# A nanobody against a bacterial Clp R domain-containing protein

## How the starting design sits

The starting design is a 121-residue nanobody that meets its target, a bacterial Clp R domain-containing protein, mainly through the CDR2 loop. Every structure and binding outcome here comes from prediction, and none from experiment.

Target sequence: MTGPEPLRLTEILTTSSAVANYLGQPEVTAGHMLSAIAILRGEMTMESLGRPVSPLVSRIQGGGGAEPRVRELAQRWFARLGGDVGAALDDVQLASFLEELYGLTSET

Starting nanobody: QVQLQESGGGVVGPGGSLRLACAFSGRTSGILALAWFRQTPGEERDFVAAIDPVFGLISYGDFVEGRFTITRDNAKNTVNLQMNFLKPEDTADYYCAARVGDGEKGGIDYWGQGTQVTVSS

In silico complex, binder last:
Amino acid sequence: MTGPEPLRLTEILTTSSAVANYLGQPEVTAGHMLSAIAILRGEMTMESLGRPVSPLVSRIQGGGGAEPRVRELAQRWFARLGGDVGAALDDVQLASFLEELYGLTSET
Amino acid sequence: QVQLQESGGGVVGPGGSLRLACAFSGRTSGILALAWFRQTPGEERDFVAAIDPVFGLISYGDFVEGRFTITRDNAKNTVNLQMNFLKPEDTADYYCAARVGDGEKGGIDYWGQGTQVTVSS
């Protein structure tokens, strides 16, 4: 097995929100998305992020926010999917998505 | 299982407006995407709009051309489609859809029964 399973943008978004919630943080960051991708690829576990934080911040899901630049990136990719919003990203798309995410982490 | 119920369809003149609503009920956890599609008899379904339940990200079909707006009301578990500047070619059955996670990957699509929009000249 040499390639990761295809990932769906919607899975990345959902898991990113879960990562932020697990860490008790109110906004999804590029770091949360990178962790989410690693978790979805089986390269790490949620527990490897440490102990979960108080549930007082668990309300990110269901309308949770993202840092503005993360939201803009996700918006561009979501719009590209059109009517195929559940489609998996192929290897080229995932690589491009990751490059953009890494770019966001280097800006801060 | 998710149940979807559309409402707000009707008959309107060219240039008119309608507001469609889709109510979700049942098991709403795990929704990956919420969308509107439309279909005319004898044709394939056309993508109209989608909204992401996590970040509120939005996508529109090309034919929308800025005339429709999708919104979500989390408190009411509804997704709405505001349709402005309607044209006769917008006449179709409009379907609400939800993609729900299946515990692994991919997901299962659920569809409403549809609501008819008729734009008569």

Numbering runs sequentially along each chain, without an antibody numbering scheme. In CDR2, binder F55 lies against target L13, V28, M33, A66 and A74, and its backbone hydrogen bonds to target R71. Binder L57 covers the target's helical residues L13, R71, A74, Q75 and F78. Binder A50, D52 and S59 also rest on target F78, while binder I58 and S59 hydrogen bond to target Q75 and the target A79 backbone, respectively.

Outside CDR2, binder L32 in CDR1 touches target T10, and framework F47 rests on target G82 and G83. In CDR3, K105 forms a salt bridge with target E5, and R99 hydrogen bonds to the target G86 backbone while lying near the like-charged target R8.

Each mutant is built from the working design, the best so far, and compared with it. All edited positions belong to the binder.

## The L13 and F78 patch and its borders

The first mutant changes L to S at position 32, D to E at position 52 and E to K at position 104. Predicted binding is reduced, and the complex cannot be modelled with confidence. Serine offers target T10 less nonpolar surface, glutamate extends a charge beside target L13 and F78, and lysine reverses a charge that only grazed target E11. The three effects cannot be separated.

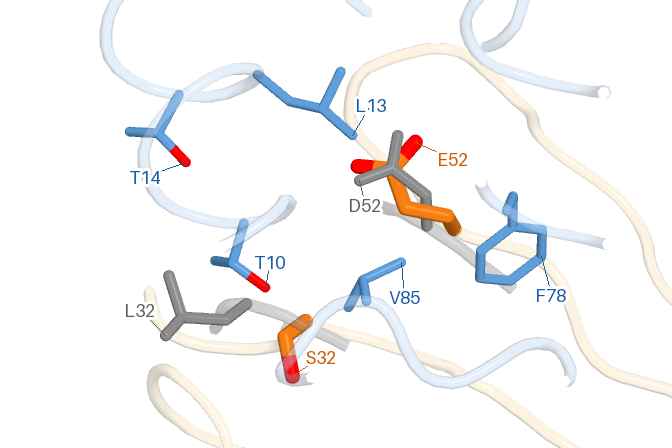
D to E at position 52 and L to S at position 32 near target T10, L13 and F78, with old side chains gray, new ones orange and target residues blue. Only one of the repeated predictions is pictured each time, with dashes for its possible hydrogen bonds; some don't hold up in repeat predictions, and the text doesn't count them.

Changing K to Y at position 105 and G to Y at position 106 is predicted to impair binding. No reliable pose emerges. Tyrosine cannot keep the lysine's salt bridge to target E5, and a second ring replaces a glycine that skirted target R8 and E11. The lost charge or the combined bulk could be responsible.

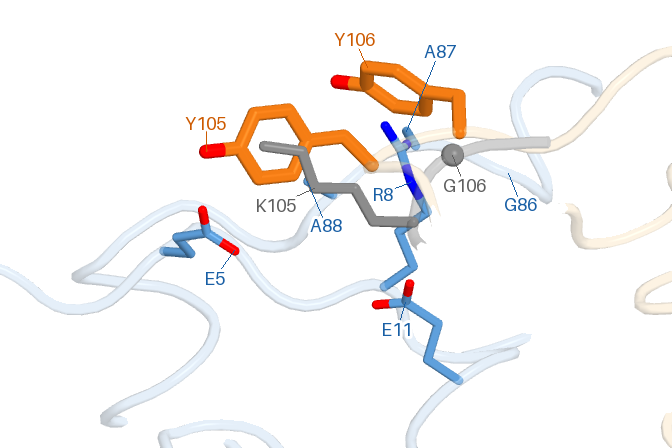
K to Y at position 105 and G to Y at position 106, overlaid on the earlier pose near target E5, R8 and E11.

With I to F at position 51, F to V at position 55 and E to Y at position 104, predicted binding is greatly reduced. The nanobody's placement becomes uncertain. Positions 51 and 104 had only marginal contacts, so position 55 is the likeliest cause: a short valine probably cannot span the nonpolar surface from target L13 to V28 and M33 as the ring does.

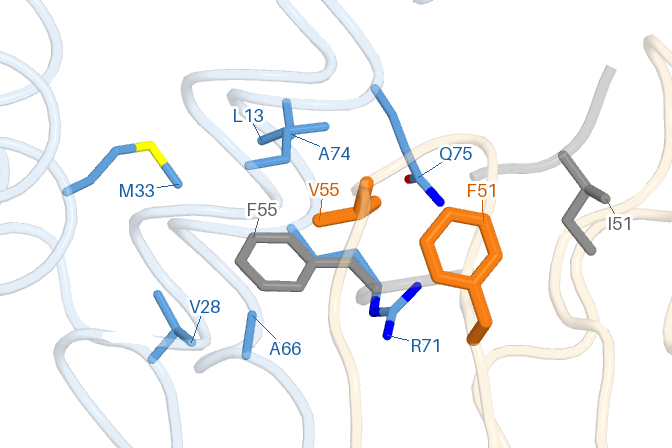
F to V at position 55 and I to F at position 51, with target L13, V28, M33 and R71.

A mutant with D to T at position 52 and E to P at position 104 is predicted to improve binding, and it becomes the working design. Threonine keeps the contacts with target L13 and F78, plausibly suiting them better because it offers a methyl group and no charge. Binder V54 now reaches target L13 too. Proline makes no lasting contact, though it may stiffen CDR3. That loop loses the salt bridge to target E5 and the hydrogen bond to target G86, but also the like-charge approach to target R8. Neither edit can take sole credit.

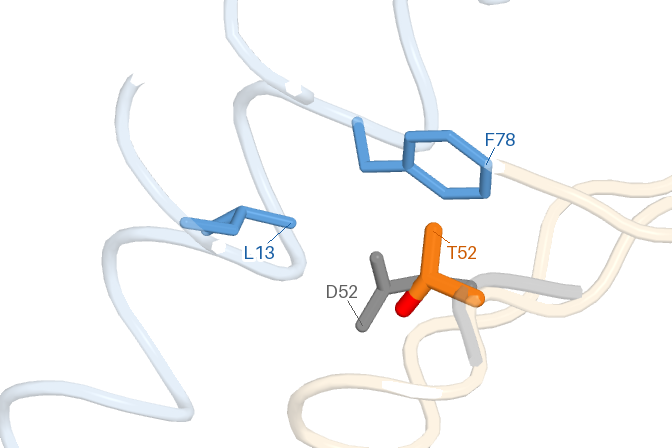
D to T at position 52, beside target L13 and F78.

The single edit L to P at position 32 sharply reduces predicted binding and leaves no dependable pose. Leucine had rested on target T10. Proline reaches less far, lacks a backbone NH and restricts the chain, so it may both remove that contact and distort CDR1.

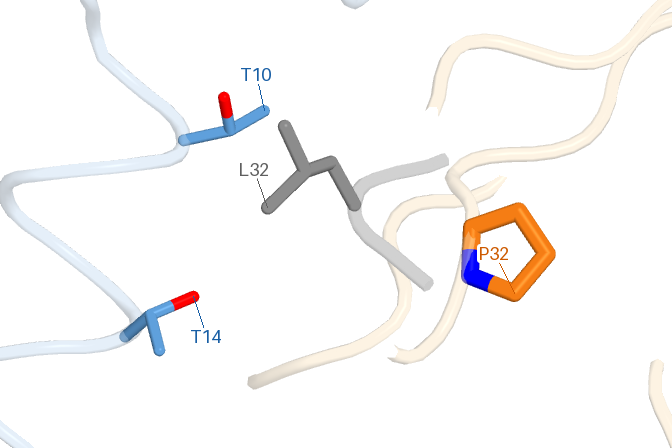
L to P at position 32, near target T10 and T14.

Predicted binding is reduced by T to D at position 52 together with K to Y at position 105. Aspartate still touches target L13 and F78. Tyrosine lies against target E5 and makes a backbone hydrogen bond to target R8, which lysine hardly reached, and binder S59 regains its bond to target A79. These gains may be outweighed by returning a charge to the nonpolar patch, and by binder R99 again approaching target R8.

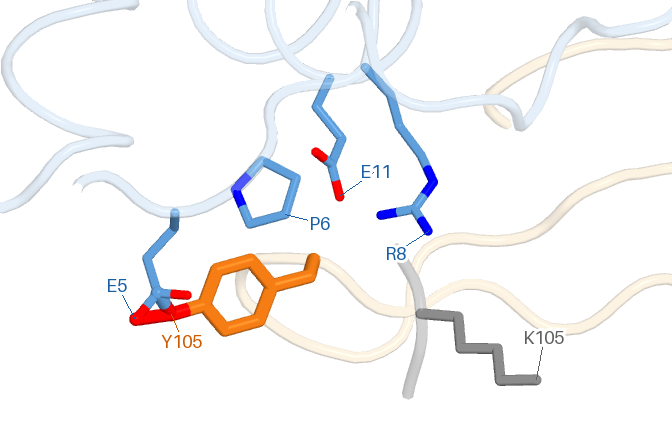
K to Y at position 105 near target E5, R8 and E11, with the earlier binder overlaid on the new pose.

## CDR2 along the target helices

The next mutant carries P to Y at position 53, V to M at position 54 and F to L at position 55. Predicted binding is strongly reduced, with no trustworthy pose. Tyrosine adds bulk where proline brushed target G62 and G63, and methionine lengthens the side chain on target L13. Leucine stays hydrophobic but lacks the broad ring that meets target V28, M33 and A66. Any of these could upset the fit.

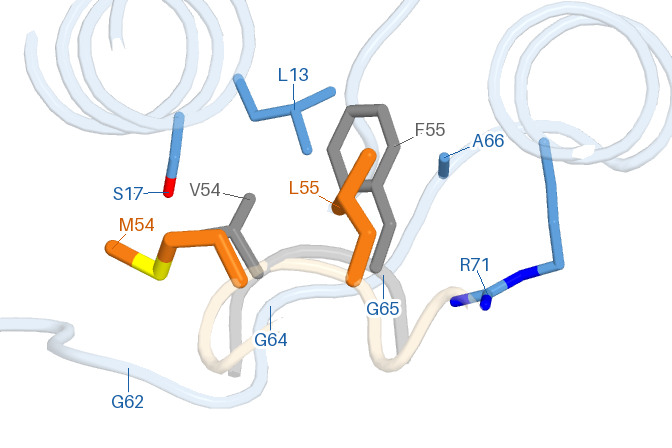
F to L at position 55 and V to M at position 54, with target L13, S17, A66 and R71.

Changing L to F at position 57 and I to V at position 58 is predicted to impair binding severely. The complex has no well-defined arrangement. Position 58 bonds to target Q75 through its backbone, which valine could still do. Suspicion therefore falls on position 57, where a rigid ring may not fit the space leucine fills among target L13, A74 and F78.

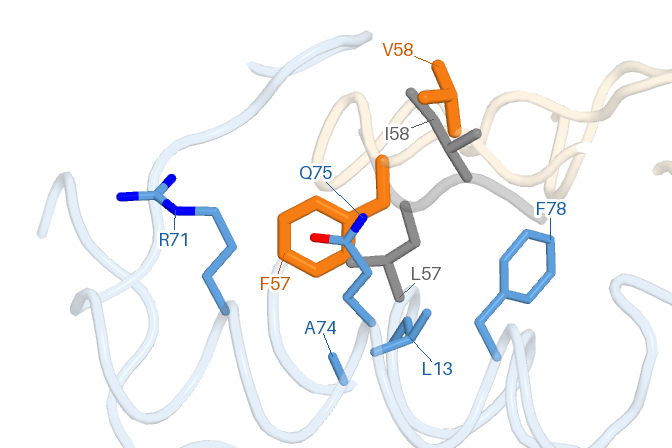
L to F at position 57 and I to V at position 58, against target L13, A74, Q75 and F78.

With T to S at position 52 and L to D at position 57, predicted binding is again much reduced and the pose is unresolved. Both old side chains touched target L13 and F78. Serine gives up a methyl group there, while aspartate puts a charge in the middle of the patch, where shedding water would probably be costly.

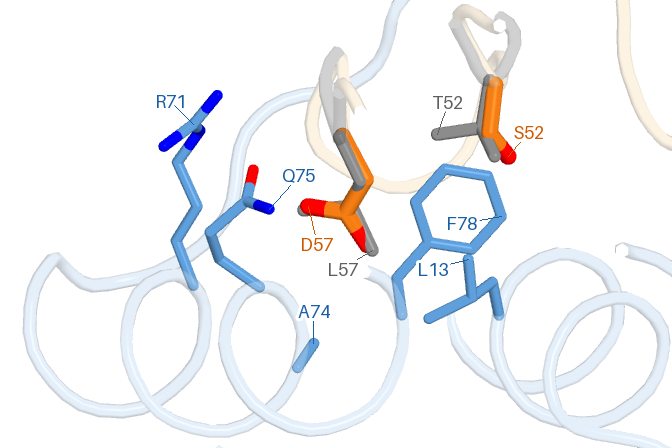
L to D at position 57 and T to S at position 52, superimposed on the earlier pose with target L13, A74 and F78.

A large reduction in predicted binding follows from L to P at position 32, P to Y at position 53 and I to P at position 58. No convincing complex is modelled. The position 32 edit was damaging alone and may be explanation enough. Proline at position 58 could also disturb the backbone that hydrogen bonds to target Q75, and the tyrosine's share is unknown.

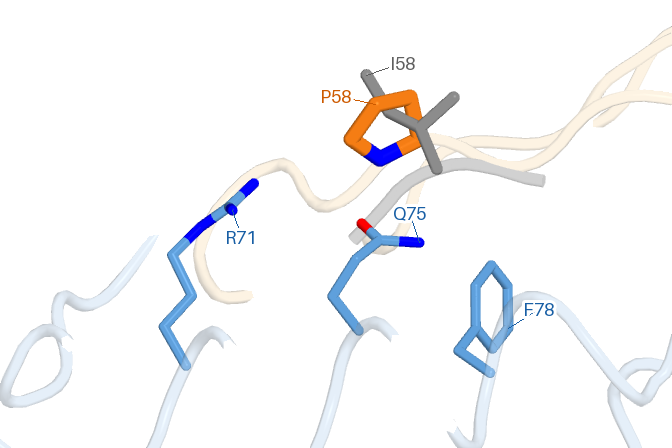
I to P at position 58, placed on the earlier pose beside target R71, Q75 and F78.

## The flanks at R8 and V85

On its own, G to Y at position 106 is predicted to improve binding, and the edit joins the working design. Glycine lay at the fringe of target R8 and E11, and tyrosine only brushes E11, so the contacts do not explain the gain. Replacing a flexible glycine may steady CDR3. The earlier mutant with this tyrosine also altered position 105 and used the starting background.

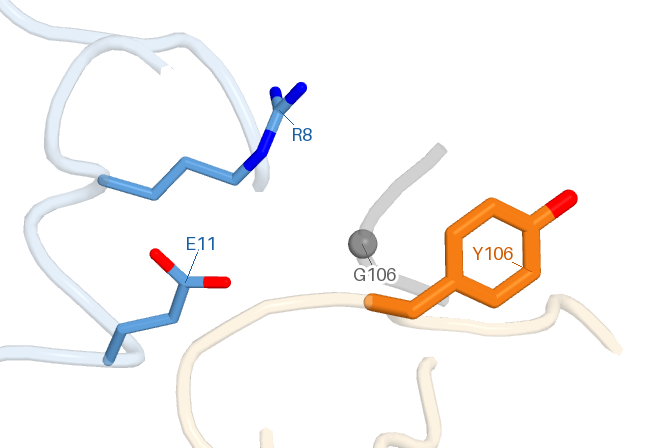
G to Y at position 106, near target R8 and E11.

Combining A to V at position 33 with K to F at position 105 reduces predicted binding substantially. The pose can no longer be assigned confidently. Alanine in CDR1 had touched target V85, while lysine had no stable contact, so lost interactions explain little. Like the other mutants with an aromatic residue at position 105, this one fares poorly, but each carries a second edit.

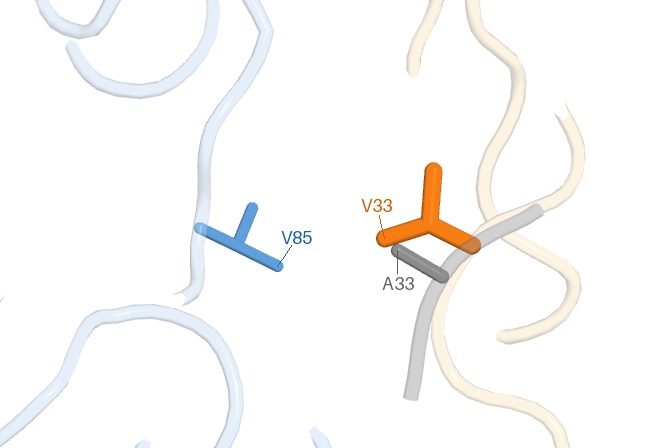
A to V at position 33, next to target V85.

Predicted binding is reduced in a mutant with A to V at position 33, T to D at position 52 and I to V at position 108. Valine at position 33 keeps the contact with target V85, and position 108 in CDR3 has no regular contact before or after. Aspartate retains target F78 but loses L13, again suggesting that it suits this patch less well than threonine.

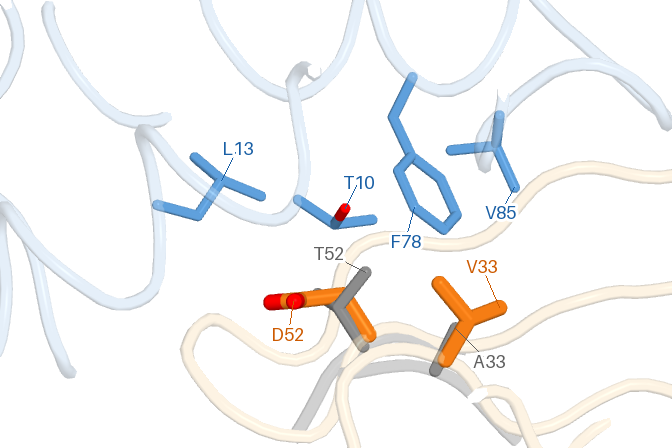
T to D at position 52 and A to V at position 33, with target L13, F78 and V85.

The lone edit D to N at position 109 is predicted to impair binding. Neither side chain at this CDR3 position holds a contact with the target. Binder R99 gains a contact with target V85 and binder F47 loses one with target G82, so removing the charge may act indirectly, by shifting the loop or the pose.

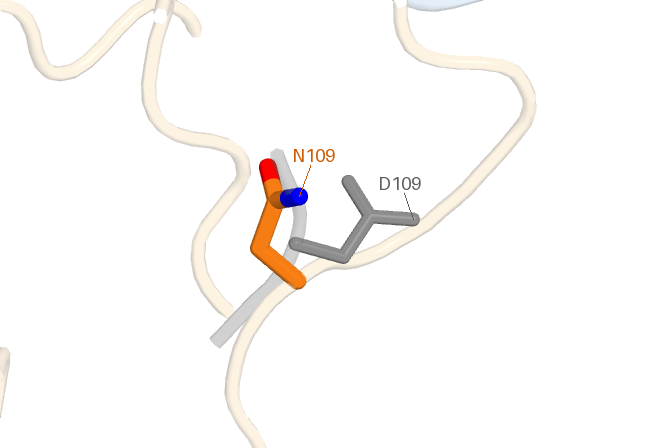
D to N at position 109, with no target residue near enough to be drawn.

Pairing T to D at position 52 with I to V at position 108 greatly reduces predicted binding. Aspartate again touches target F78 without L13, position 108 stays out of contact, and a restored bond from binder S59 to target A79 does not compensate. The same pair did less harm when valine occupied position 33, which suggests that this valine helps, perhaps by fitting more closely against target V85.

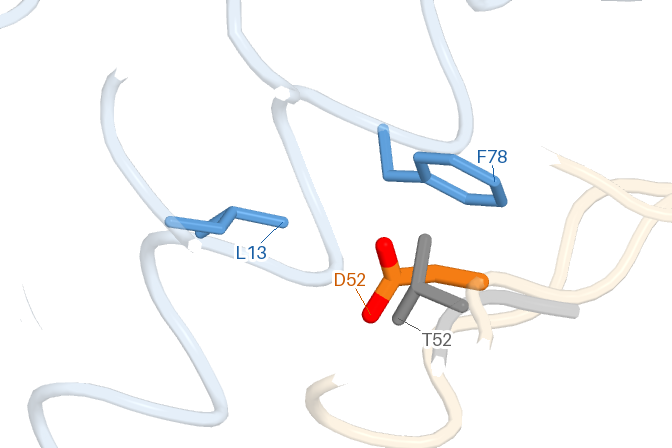
T to D at position 52, with target L13 and F78.

## CDR1 and CDR2 around L13

With L to N at position 32, V to I at position 54 and L to A at position 57, predicted binding is heavily reduced. No credible pose remains. Asparagine makes the contact with target T10 and T14 polar, and isoleucine adds bulk at target L13. Alanine removes most of the side chain covering target A74, Q75 and F78, probably the greatest loss, although it is not isolated.

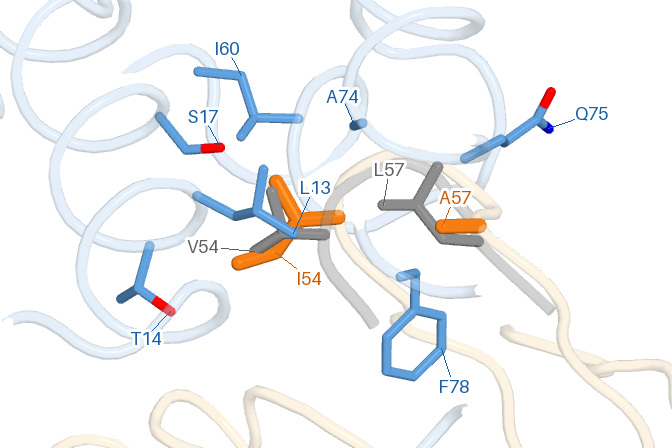
L to A at position 57 and V to I at position 54, among target L13, S17, A74 and F78.

A mutant with A to V at position 33, P to T at position 53 and D to N at position 109 is predicted to improve binding, and all three edits are carried forward. Valine touches target V85 as alanine did, with more nonpolar surface to offer. Positions 53 and 109 make no sustained contact before or after, while binder S59 recovers its hydrogen bond to the target A79 backbone. Since asparagine alone was unfavorable, the gain probably comes from valine, from a CDR2 backbone freed of proline, or from the combination.

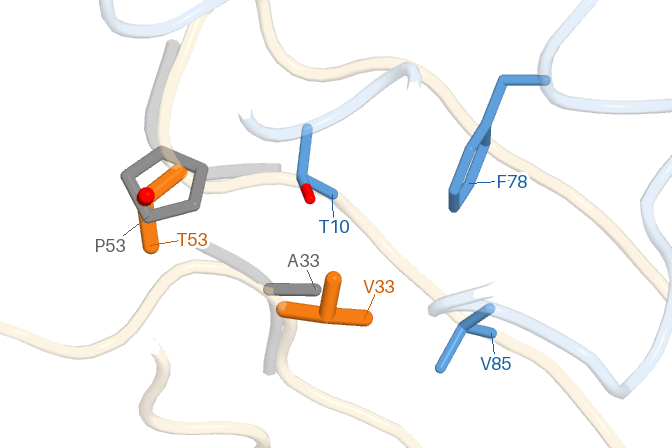
A to V at position 33 and P to T at position 53, with target T10, F78 and V85.

Changing V to H at position 54 and P to M at position 104 markedly reduces predicted binding, leaving the pose in doubt. Histidine brings a larger, polar ring to the place where valine met target L13. Proline had no steady contact, but replacing it could loosen CDR3. Either edit might account for the result.

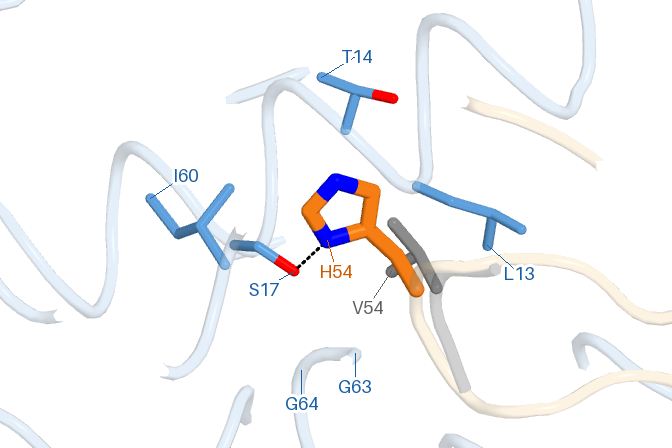
V to H at position 54, near target L13, T14 and S17.

Together, V to I at position 33, F to Y at position 55 and L to D at position 57 are predicted to impair binding badly. The modelled placement is unreliable. Isoleucine enlarges the side chain at target V85, tyrosine adds a hydroxyl to the ring that meets target V28 and M33, and aspartate brings charge to target L13 and F78. The aspartate is a strong suspect, so this says little about the other two edits.

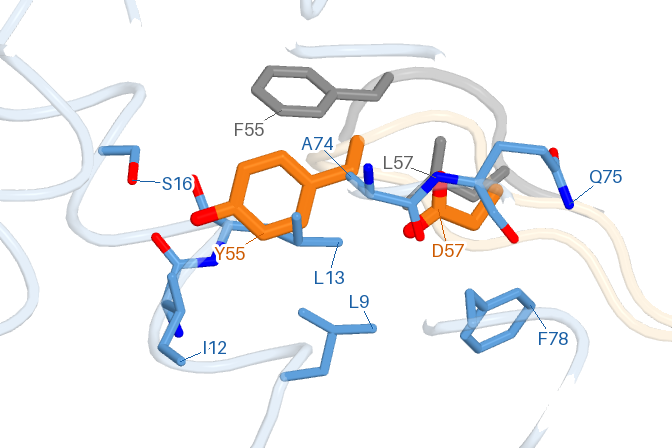
F to Y at position 55 and L to D at position 57, overlaid on the earlier pose with target L13, A74 and F78.

## The assembled interface

The best design overall carries A to V at position 33, D to T at position 52, P to T at position 53, E to P at position 104, G to Y at position 106 and D to N at position 109.

Final nanobody: QVQLQESGGGVVGPGGSLRLACAFSGRTSGILVLAWFRQTPGEERDFVAAITTVFGLISYGDFVEGRFTITRDNAKNTVNLQMNFLKPEDTADYYCAARVGDGPKYGINYWGQGTQVTVSS

Its predicted binding is greatly improved over the start, though confidence in the modelled interface is only moderate. CDR2 still dominates, with the binder G56 backbone also hydrogen bonding to target R71. Binder Y106 now lies against target R8 and hydrogen bonds to it.

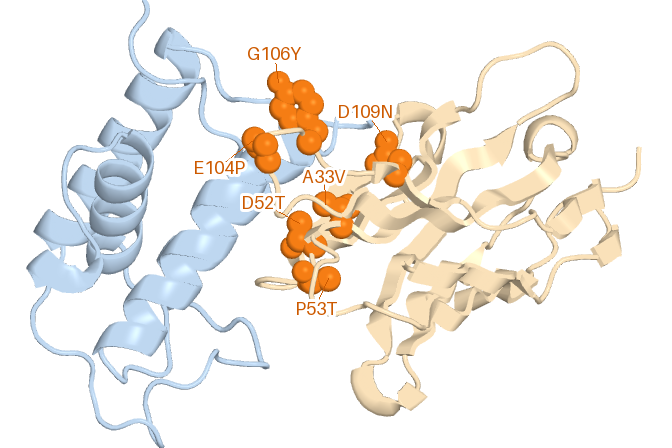
The whole final complex, with the target pale blue, the binder pale orange and side chains that differ from the start shown as orange spheres.

## What the target wants

The predictions favor close, uncharged packing on target L13 and F78 and their nonpolar neighbors. On the binder, that means the aromatic F55 reaching target V28 and M33, the aliphatic L57 across the helices, and compact side chains at A50, T52 and V54. Every mutant that replaces V54, F55 or L57 fares far worse, although always with other edits present. Hydrogen bonds from the CDR2 backbone to target R71 and Q75, and from binder S59 to target A79, complete this core.

On the flanks, the predictions favor a small hydrophobic side chain such as valine at position 33 against target V85, and tyrosine at position 106 beside target R8. Binder F47 stays on target G82 and G83. The starting salt bridge to target E5 appears dispensable.

The predictions argue against acidic residues at positions 52 and 57, proline at position 32, and shrinking or enlarging the hydrophobic side chains of CDR2. They also warrant caution with aromatics at position 105 and with asparagine at position 109 as a lone edit. Extra contacts at the rim are not expected to improve binding if the fit over target L13 and F78 suffers.